Scientist: The target is a SET domain-containing protein-lysine N-methyltransferase from Bacteroidota: MQDTLYVKEVKGKGRGVFSSAPINAGEVVEACKLLVLKPADYDLASASCVINYSFYVDKDERIVGIATGFGSLYNHAAPANASHSIYKEDSRVDIIALRDIAADEEICINYHGEFDNPSTDWFVNRGLAYQP

The starting binder is a nanobody, numbered sequentially along its chain: EVQLVESGGGLVQAGESLRLSCAASGSNLNIYTMGWYRQPPGKQREGVAAISSEGTIAYAESVKGRFAISKANAKNTVYLQMNSLRPEDTAVYYCKVEIRFFEYWGQGTQVTVSS

In silico complex, binder last:
């Protein structure tokens, strides 16, 4: 458990995750175990707010998981200062610093994964159901 | 559950304007993006415009300078101002919102532009 992590209200974003100590690029900010829902439970989760706090463990198989710790509270930024990595065999998501993160700087991931250019990425990558 | 209500479509003449709106409702909405897609007759759905919670805006090249997206955060509502409409803008227009990793779609509203 990272005892330096804490939660604070962020204007316009709800709760966000911060660290009281600096974090170096490449460090694991938090390794969060996932409560993995069975595929049969996906429809129940998607009919409620639960799905909105979930991570895809396997999007094609419609498998999602609820992160423990602070895992469901990291807000979005582009560019983000952290990334998330799913480890299916370990039922885990790691939050990993992409650069040095200062003490009391909000830790954010990119909800769209590899997208750091919002104008282009919003259409090309967000519409995976169609191609230009 | 997240519900999206679109309005503002209709039949107009080329060169005229329409304004679409889409209101999102539900508990604990933490909407990251709101936007508009359209499906022209016999064609695939295509992106039109999107706006993020951070205020970043993107447009399809075919609508730049004619369409303007905006939002009212307090109402969880996104608007699409469509000016200088052309017959090729004829389509069903869909509202889309994204909450973290998940997306939700409205039922669609018809826009028909006659020449």
């Amino acid at each position: 458990m990272q005892d330096t992590l804490y939660v604070k209200e962020v204007k316009g974003k709800g709760r966000g995750v911060f660290s009281s100590a600096p974090i170096n690029a490449g460090e694991v900010v938090e390794a969060c175990k996932l409560l993995v829902l069975k595929p049969a439970d996906y429809d129940l989760a998607s009919a409620s707010c639960v799905i909105n706090y979930s991570f895809y463990v396997d999007k094609d198989e419609r498998i999602v998981g609820i992160a423990t710790g602070f895992g469901s509270l990291y807000n979005h930024a582009a560019p983000a200062n952290a990334s998330h990595s799913i480890y299916k065999e370990d039922s885990r998501v790691d939050i990993i610093a992409l650069r040095d993160i200062a003490a009391d700087e909000e830790i954010c991931i990119n909800y769209h994964g590899e997208f750091d250019n919002p104008s282009t990425d919003w259409f090309v990558n967000r519409g995976l159901a169609y191609q230009p | 559950e997240v519900q999206l209500v679109e309005s503002g479509g209709g039949l107009v003449q080329a060169g005229e304007s329409l304004r679409l709106s889409c209101a999102a409702s539900g508990s604990n909405l933490n909407i990251y993006t709101m936007g508009w897609y359209r499906q022209p007759p016999g064609k695939q759905r295509e992106g039109v415009a999107a706006i993020s919670s951070e205020g970043t805006i993107a447009y399809a090249e075919s609508v730049k300078g004619r369409f303007a997206i905006s939002k009212a955060n307090a109402k969880n509502t996104v608007y699409l101002q469509m000016n200088s409409l052309r017959p090729e803008d004829t389509a069903v227009y869909y509202c889309k919102v994204e909450i973290r990793f998940f997306e939700y779609w409205g039922q669609g509203t018809q826009v028909t532009v006659s020449s």

How does it sit?

Colleague: Every structure and outcome here is a computed prediction, not a measurement. The binder's CDR3 lies along the target's Ile51 to Tyr56 stretch and reaches Tyr111. CDR1 meets target His76, Tyr111, His112 and Trp122, while CDR2 rests on Trp122 and Phe123.

Scientist: The first step is p.Tyr32Arg + p.Tyr59Arg + p.Glu98Ser. Tyr32 contacts target His76, Tyr111, His112 and Trp122, Tyr59 grazes Phe123, and Glu98 pairs with Arg126. Does this leave binding intact?

Colleague: No, it impairs predicted binding, and no reliable pose emerges. Losing an aromatic ring and a salt bridge together may be too costly. The start remains the working design.

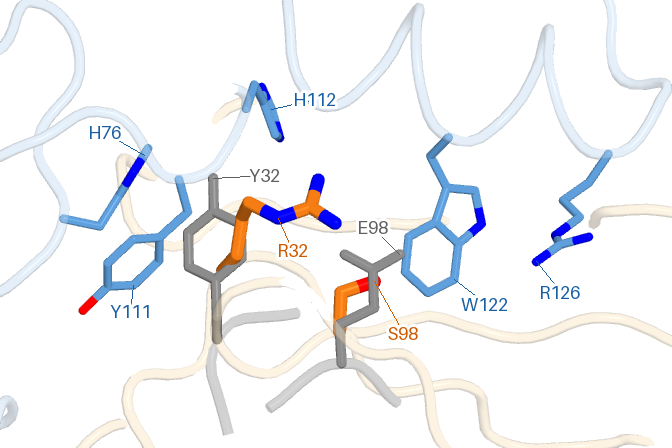
Binder p.Tyr32Arg + p.Glu98Ser near target His76, Tyr111 and Arg126, with old side chains gray, new ones orange and target residues blue. These views use one predicted model apiece and draw its polar contacts as dashes; the discussion ignores those that don't recur across predictions.

Scientist: Rate p.Arg100Ile + p.Tyr104Leu as positive, negative or null for affinity. Arg100 hydrogen-bonds to the backbone of target Asn52 and Ser72, and Tyr104 bonds to that same asparagine.

Colleague: Negative, most likely, with no dependable placement predicted. Neither new side chain can hydrogen-bond, which may explain it. The start stays.

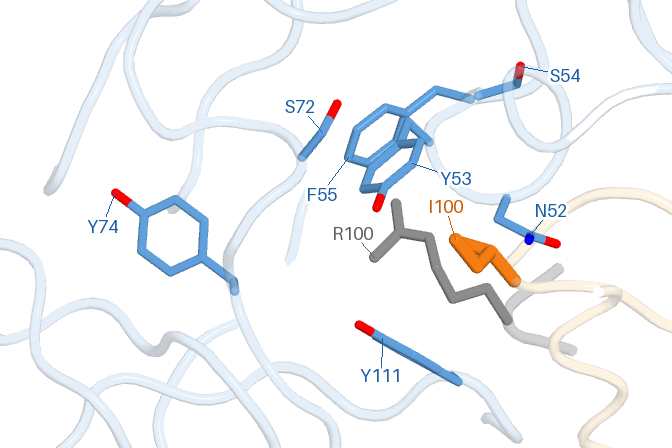
Binder p.Arg100Ile near target Asn52, Ser72 and Tyr111.

Scientist: Is p.Ser52Leu + p.Phe101Trp harmful or helpful? Ser52 touches target Trp122, and Phe101 sits among Phe55, Tyr56, His84 and Tyr111.

Colleague: Harmful, the prediction suggests, and the pose becomes uncertain. Tryptophan may overfill that aromatic pocket, though the leucine could also be responsible. Neither is kept.

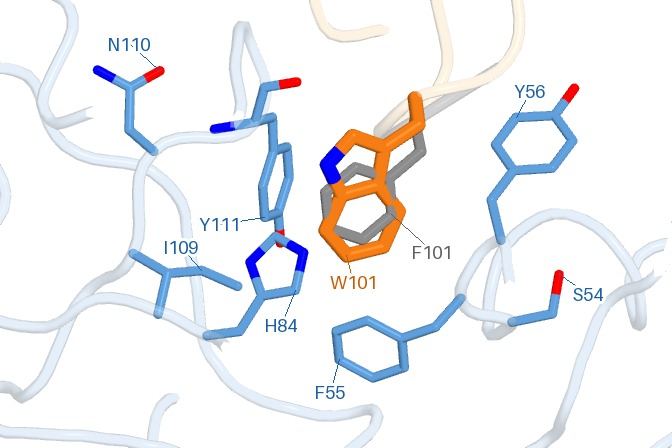
Binder p.Phe101Trp near target Phe55, His84 and Tyr111.

Scientist: Take p.Thr33Leu + p.Lys96Glu + p.Glu98Trp. Thr33 touches target Trp122, while Lys96 lies near the like-charged Arg126, Glu98's partner. Does this improve binding, or is it a liability?

Colleague: It improves predicted binding and becomes the working design. Glu96 takes over the salt bridge to target Arg126, Trp98 lies against His112 and Trp122, and Leu33 reaches Trp122 and Phe123. The binder's framework Tyr37 also bonds to Arg126. Moving the acid plausibly removes repulsion while freeing position 98 for aromatic packing, but the three share the credit.

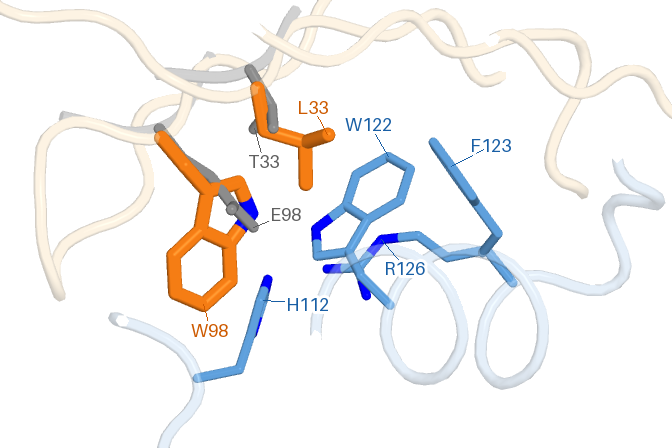
Binder p.Thr33Leu + p.Glu98Trp near target His112, Trp122 and Phe123.

Scientist: In p.Trp98Asp + p.Phe101Tyr, the rings being replaced touch target His112 and Trp122, and the Phe55 pocket, respectively. Does this variant lose affinity?

Colleague: Yes, predicted affinity falls sharply, without a credible pose. Aspartate gives up a broad packing surface, and tyrosine may bury a hydroxyl with no partner. Both are dropped.

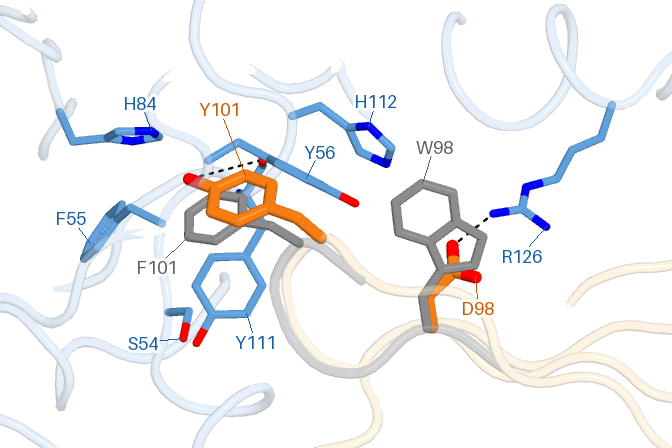
Binder p.Trp98Asp + p.Phe101Tyr near target Phe55, Tyr111 and His112.

Scientist: Can p.Ile99Lys + p.Phe101Val be regarded as beneficial? Ile99 rests on target Asn52, and Phe101 occupies its aromatic pocket.

Colleague: No, it is predicted to be strongly detrimental, and the binder has no clear placement. Valine may be too short for the pocket, and lysine adds a charge beside it. The working design stands.

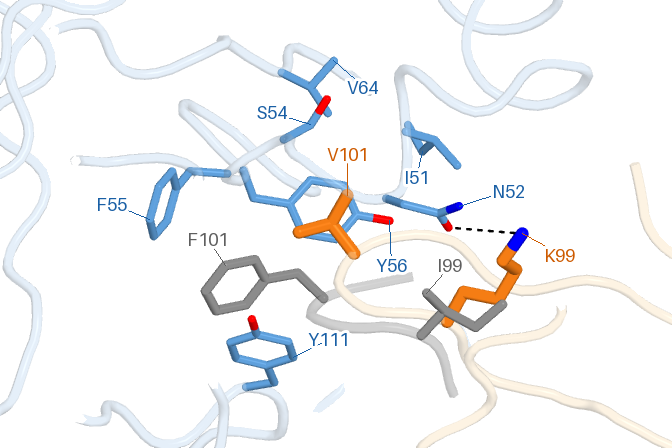
Binder p.Ile99Lys + p.Phe101Val near target Asn52, Phe55 and Tyr111.

Scientist: Does p.Ala58Met + p.Phe101Leu leave binding intact? Ala58 touches target Phe123, Leu128 and Ala129, and Phe101 is in the same pocket.

Colleague: Yes, and it improves predicted binding, so both are carried forward. The pose shifts: Met58 spreads over target Phe115, Asp121, Trp122 and Phe123, and Leu33 trades Phe123 for His112 and Phe115. Leu101 retains Phe55, His84 and Tyr111. That pocket seemingly accepts a medium-sized nonpolar side chain without a ring, although the gain could come from methionine.

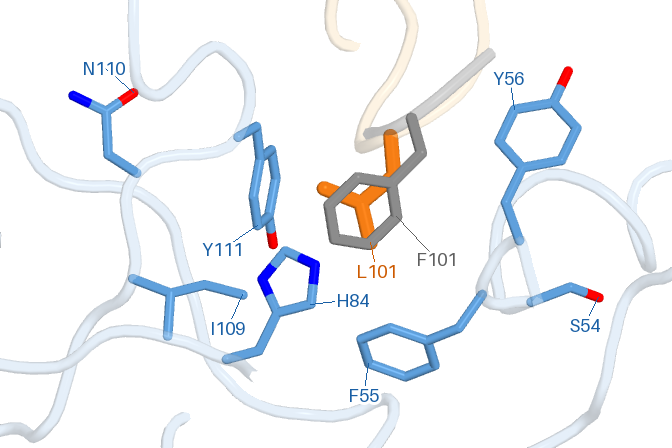
Binder p.Phe101Leu near target Phe55, His84 and Tyr111.

Scientist: How would you rate p.Arg100Met + p.Leu101Val? Arg100 now bonds to the backbone of target Ser54 and Gly71, and Leu101 touches Phe55, His84 and Tyr111.

Colleague: Strongly negative, most likely; the prediction finds no trustworthy pose. Methionine has length but lacks arginine's hydrogen-bond donors, and valine may again fall short. Neither stays.

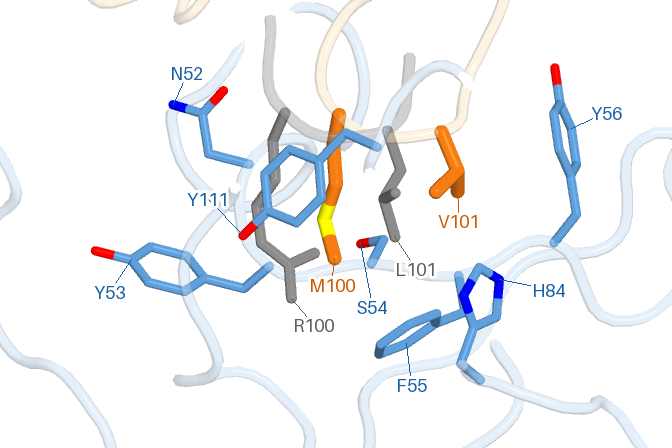
Binder p.Arg100Met + p.Leu101Val near target Ser54, Phe55 and Tyr111.

Scientist: Is p.Tyr32Ala + p.Arg100Tyr harmful or helpful? Tyr32 lies against target His76 and Tyr111, with a backbone bond to His112. Arg100 touches Tyr53 and Tyr111 alongside its bonds.

Colleague: Very harmful, apparently, with no convincing complex predicted. Two contacts with target Tyr111 change at once, and tyrosine probably cannot reproduce arginine's bonding. We keep the working design.

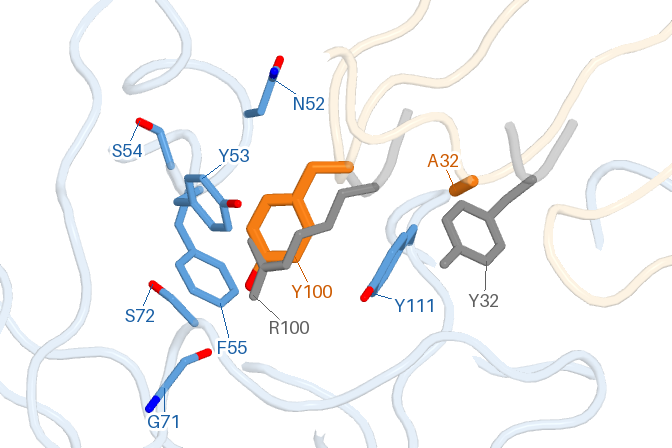
Binder p.Tyr32Ala + p.Arg100Tyr near target Tyr53, Gly71 and Tyr111.

Scientist: Consider p.Ser52Asn + p.Glu103Asp. Ser52 now touches target Phe115, and Glu103 forms a salt bridge with Lys59. An improvement or a liability?

Colleague: A predicted improvement, and the new working design. The binder's Asn52 hydrogen-bonds to target His112 and Asp116, and its neighbor Ser53 also bonds to His112. Asp103 pairs with target Arg62 and bonds to Tyr56. These better-matched polar groups may outweigh the binder's lost Tyr37 bond to Arg126, though neither mutation is isolated.

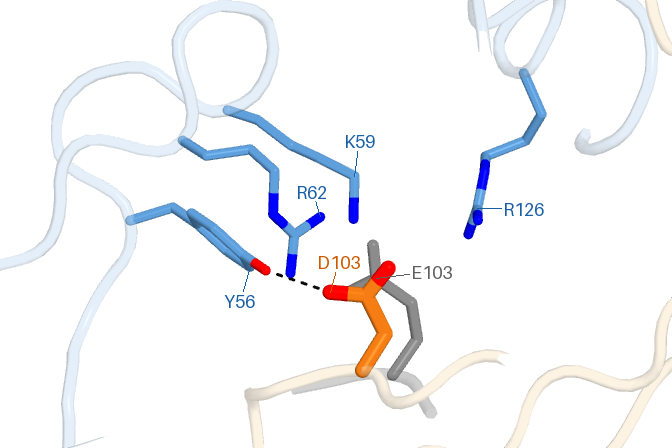
Binder p.Glu103Asp near target Tyr56, Lys59 and Arg62.

Scientist: Does the p.Tyr32Arg + p.Leu33Asn + p.Glu54Tyr variant lose affinity? Tyr32 holds its contacts, Leu33 covers target Phe115 and Trp122, and Glu54 only brushes His76, Ala78 and His112.

Colleague: Yes, a large loss is predicted, and the pose is unresolved. Making CDR1 more polar probably suits those rings poorly, while Tyr54's part is unclear. All three are discarded.

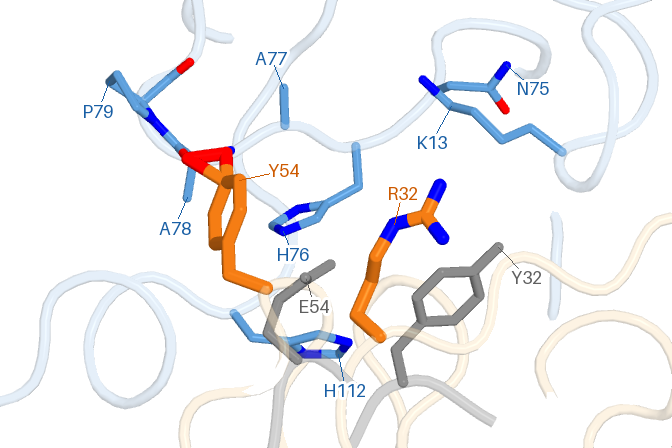
Binder p.Tyr32Arg + p.Glu54Tyr near target His76, Ala78 and His112.

Scientist: Would p.Glu96Tyr + p.Arg100Trp benefit engagement? Glu96 pairs with target Arg126, and Arg100 now bonds to Tyr111 and the backbone of Tyr53 and Gly71.

Colleague: No, it is expected to be severely detrimental, leaving no reliable pose. These rings presumably cannot replace a charge pair and arginine's network of bonds. The working design is unchanged.

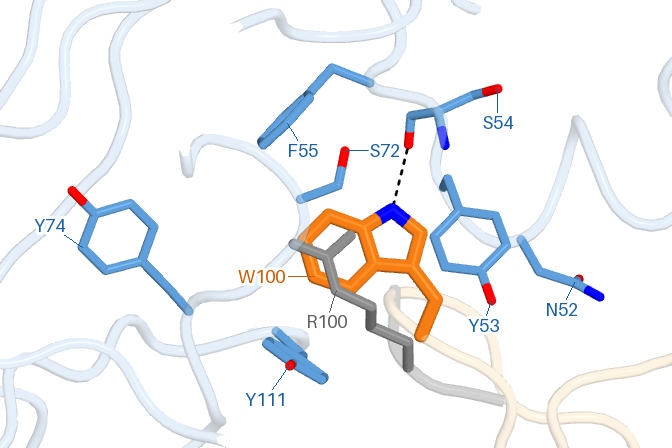
Binder p.Arg100Trp near target Tyr53, Ser72 and Tyr111.

Scientist: Does binding survive p.Tyr32Trp + p.Arg100Val? Both original residues touch target Tyr111, with Tyr32 also on His76 and Arg100 bonded to the target's backbone.

Colleague: No, predicted binding is badly impaired and the placement is uncertain. Valine lacks arginine's reach and donors, which could mask whether tryptophan fits at 32. Neither is retained.

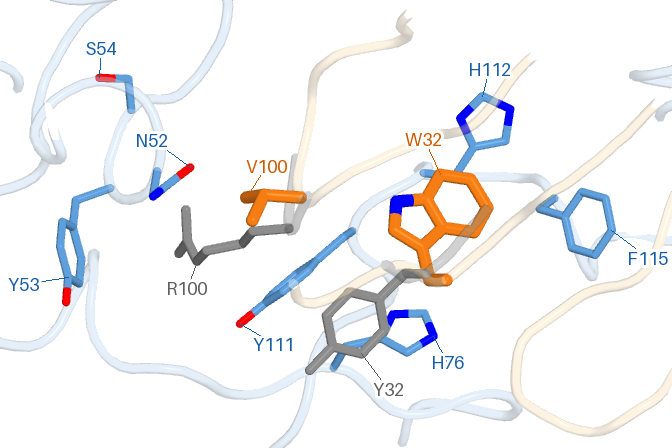
Binder p.Tyr32Trp + p.Arg100Val near target Tyr53, His76 and Tyr111.

Scientist: Rate p.Leu33Tyr + p.Tyr104Phe. Leu33 sits on target Phe115 and Trp122, and Tyr104 hydrogen-bonds to target Asn52.

Colleague: Markedly negative in the prediction, so both are dropped. The pose shifts, Tyr33 keeps only Trp122, and Phe104 touches target Ser46 instead. The binder's Arg100 also loses its bond to Tyr53's backbone. Extra bulk at 33, the missing hydroxyl at 104, or both may unseat the loops.

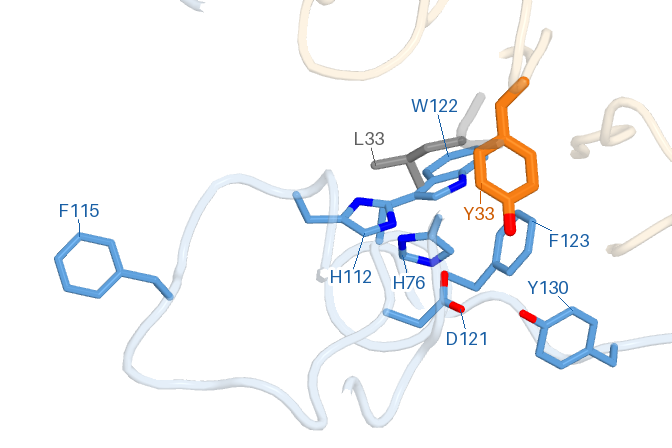
Binder p.Leu33Tyr near target Phe115, Trp122 and Phe123.

Scientist: Is p.Tyr32Ala + p.Asn52Phe harmful or helpful? Tyr32 rests on target His76 and Tyr111, and the binder's Asn52 bonds to His112 and Asp116.

Colleague: Very harmful, the prediction says, with no settled pose. Alanine removes the ring and phenylalanine cannot make asparagine's bonds, likely weakening the hold around target His112. We keep neither.

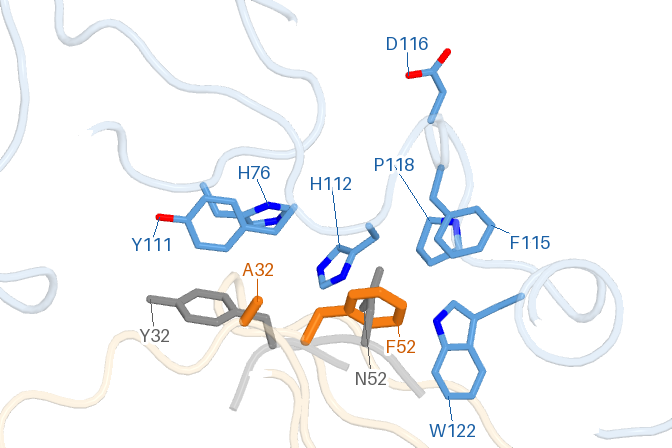
Binder p.Tyr32Ala + p.Asn52Phe near target His76, His112 and Asp116.

Scientist: Does p.Tyr32Gln + p.Ala50Val + p.Tyr59Phe improve binding, or is it a liability? Tyr32 meets target His76, Tyr111 and His112, Ala50 touches Phe115 and Phe123, and Tyr59 skims Phe123.

Colleague: It's a major predicted liability and is set aside. Gln32 keeps only Tyr111, Val50 keeps only Phe123, and Phe59 remains peripheral. The binder's Asn52 and Ser53 lose their bonds to target His112, and new contacts elsewhere apparently don't compensate.

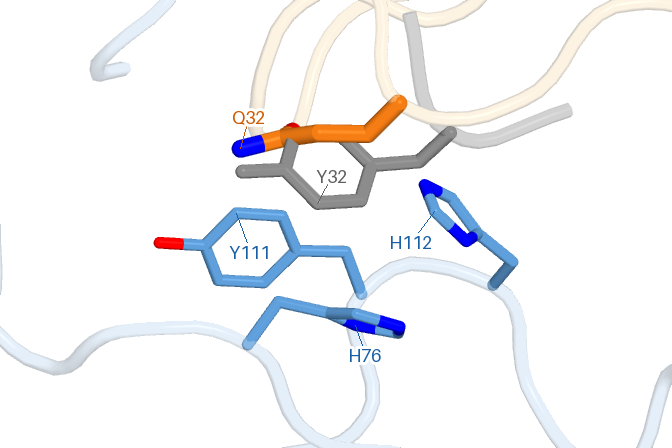
Binder p.Tyr32Gln near target His76, Tyr111 and His112.

Scientist: Which design is best overall?

Colleague: The one from step ten, carrying p.Thr33Leu + p.Ser52Asn + p.Ala58Met + p.Lys96Glu + p.Glu98Trp + p.Phe101Leu + p.Glu103Asp. It is predicted to bind far better than the start, with a confidently modelled interface: EVQLVESGGGLVQAGESLRLSCAASGSNLNIYLMGWYRQPPGKQREGVAAINSEGTIMYAESVKGRFAISKANAKNTVYLQMNSLRPEDTAVYYCEVWIRLFDYWGQGTQVTVSS

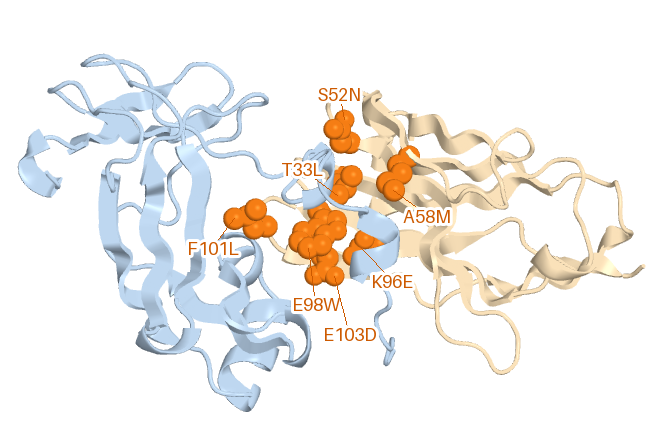
The final complex, with the target pale blue, the binder pale orange and side chains differing from the start as orange spheres.

Scientist: What does this target want from a binder?

Colleague: The predictions favor Arg100 bonding to the target's backbone, and Tyr32 against target His76 and Tyr111. Every variant replacing either fares worse, though always with other mutations present. They favor nonpolar cover for target Phe115, Trp122 and Phe123, supplied by the binder's Leu33, Ala50 and Met58, with Trp98 also on Trp122. Position 101 suits leucine or phenylalanine, beside Phe102 on target Ile51, Tyr56 and Val64.

Around that packing, they favor acids at 96 and 103 facing target Arg126 and Arg62, asparagine at 52 for target His112 and Asp116, and Tyr104's hydroxyl for target Asn52. With the same caution about combined mutations, they argue against a positive charge at 96, valine or larger rings at 101, asparagine or tyrosine at 33, and trading hydrogen-bonding side chains for nonpolar bulk.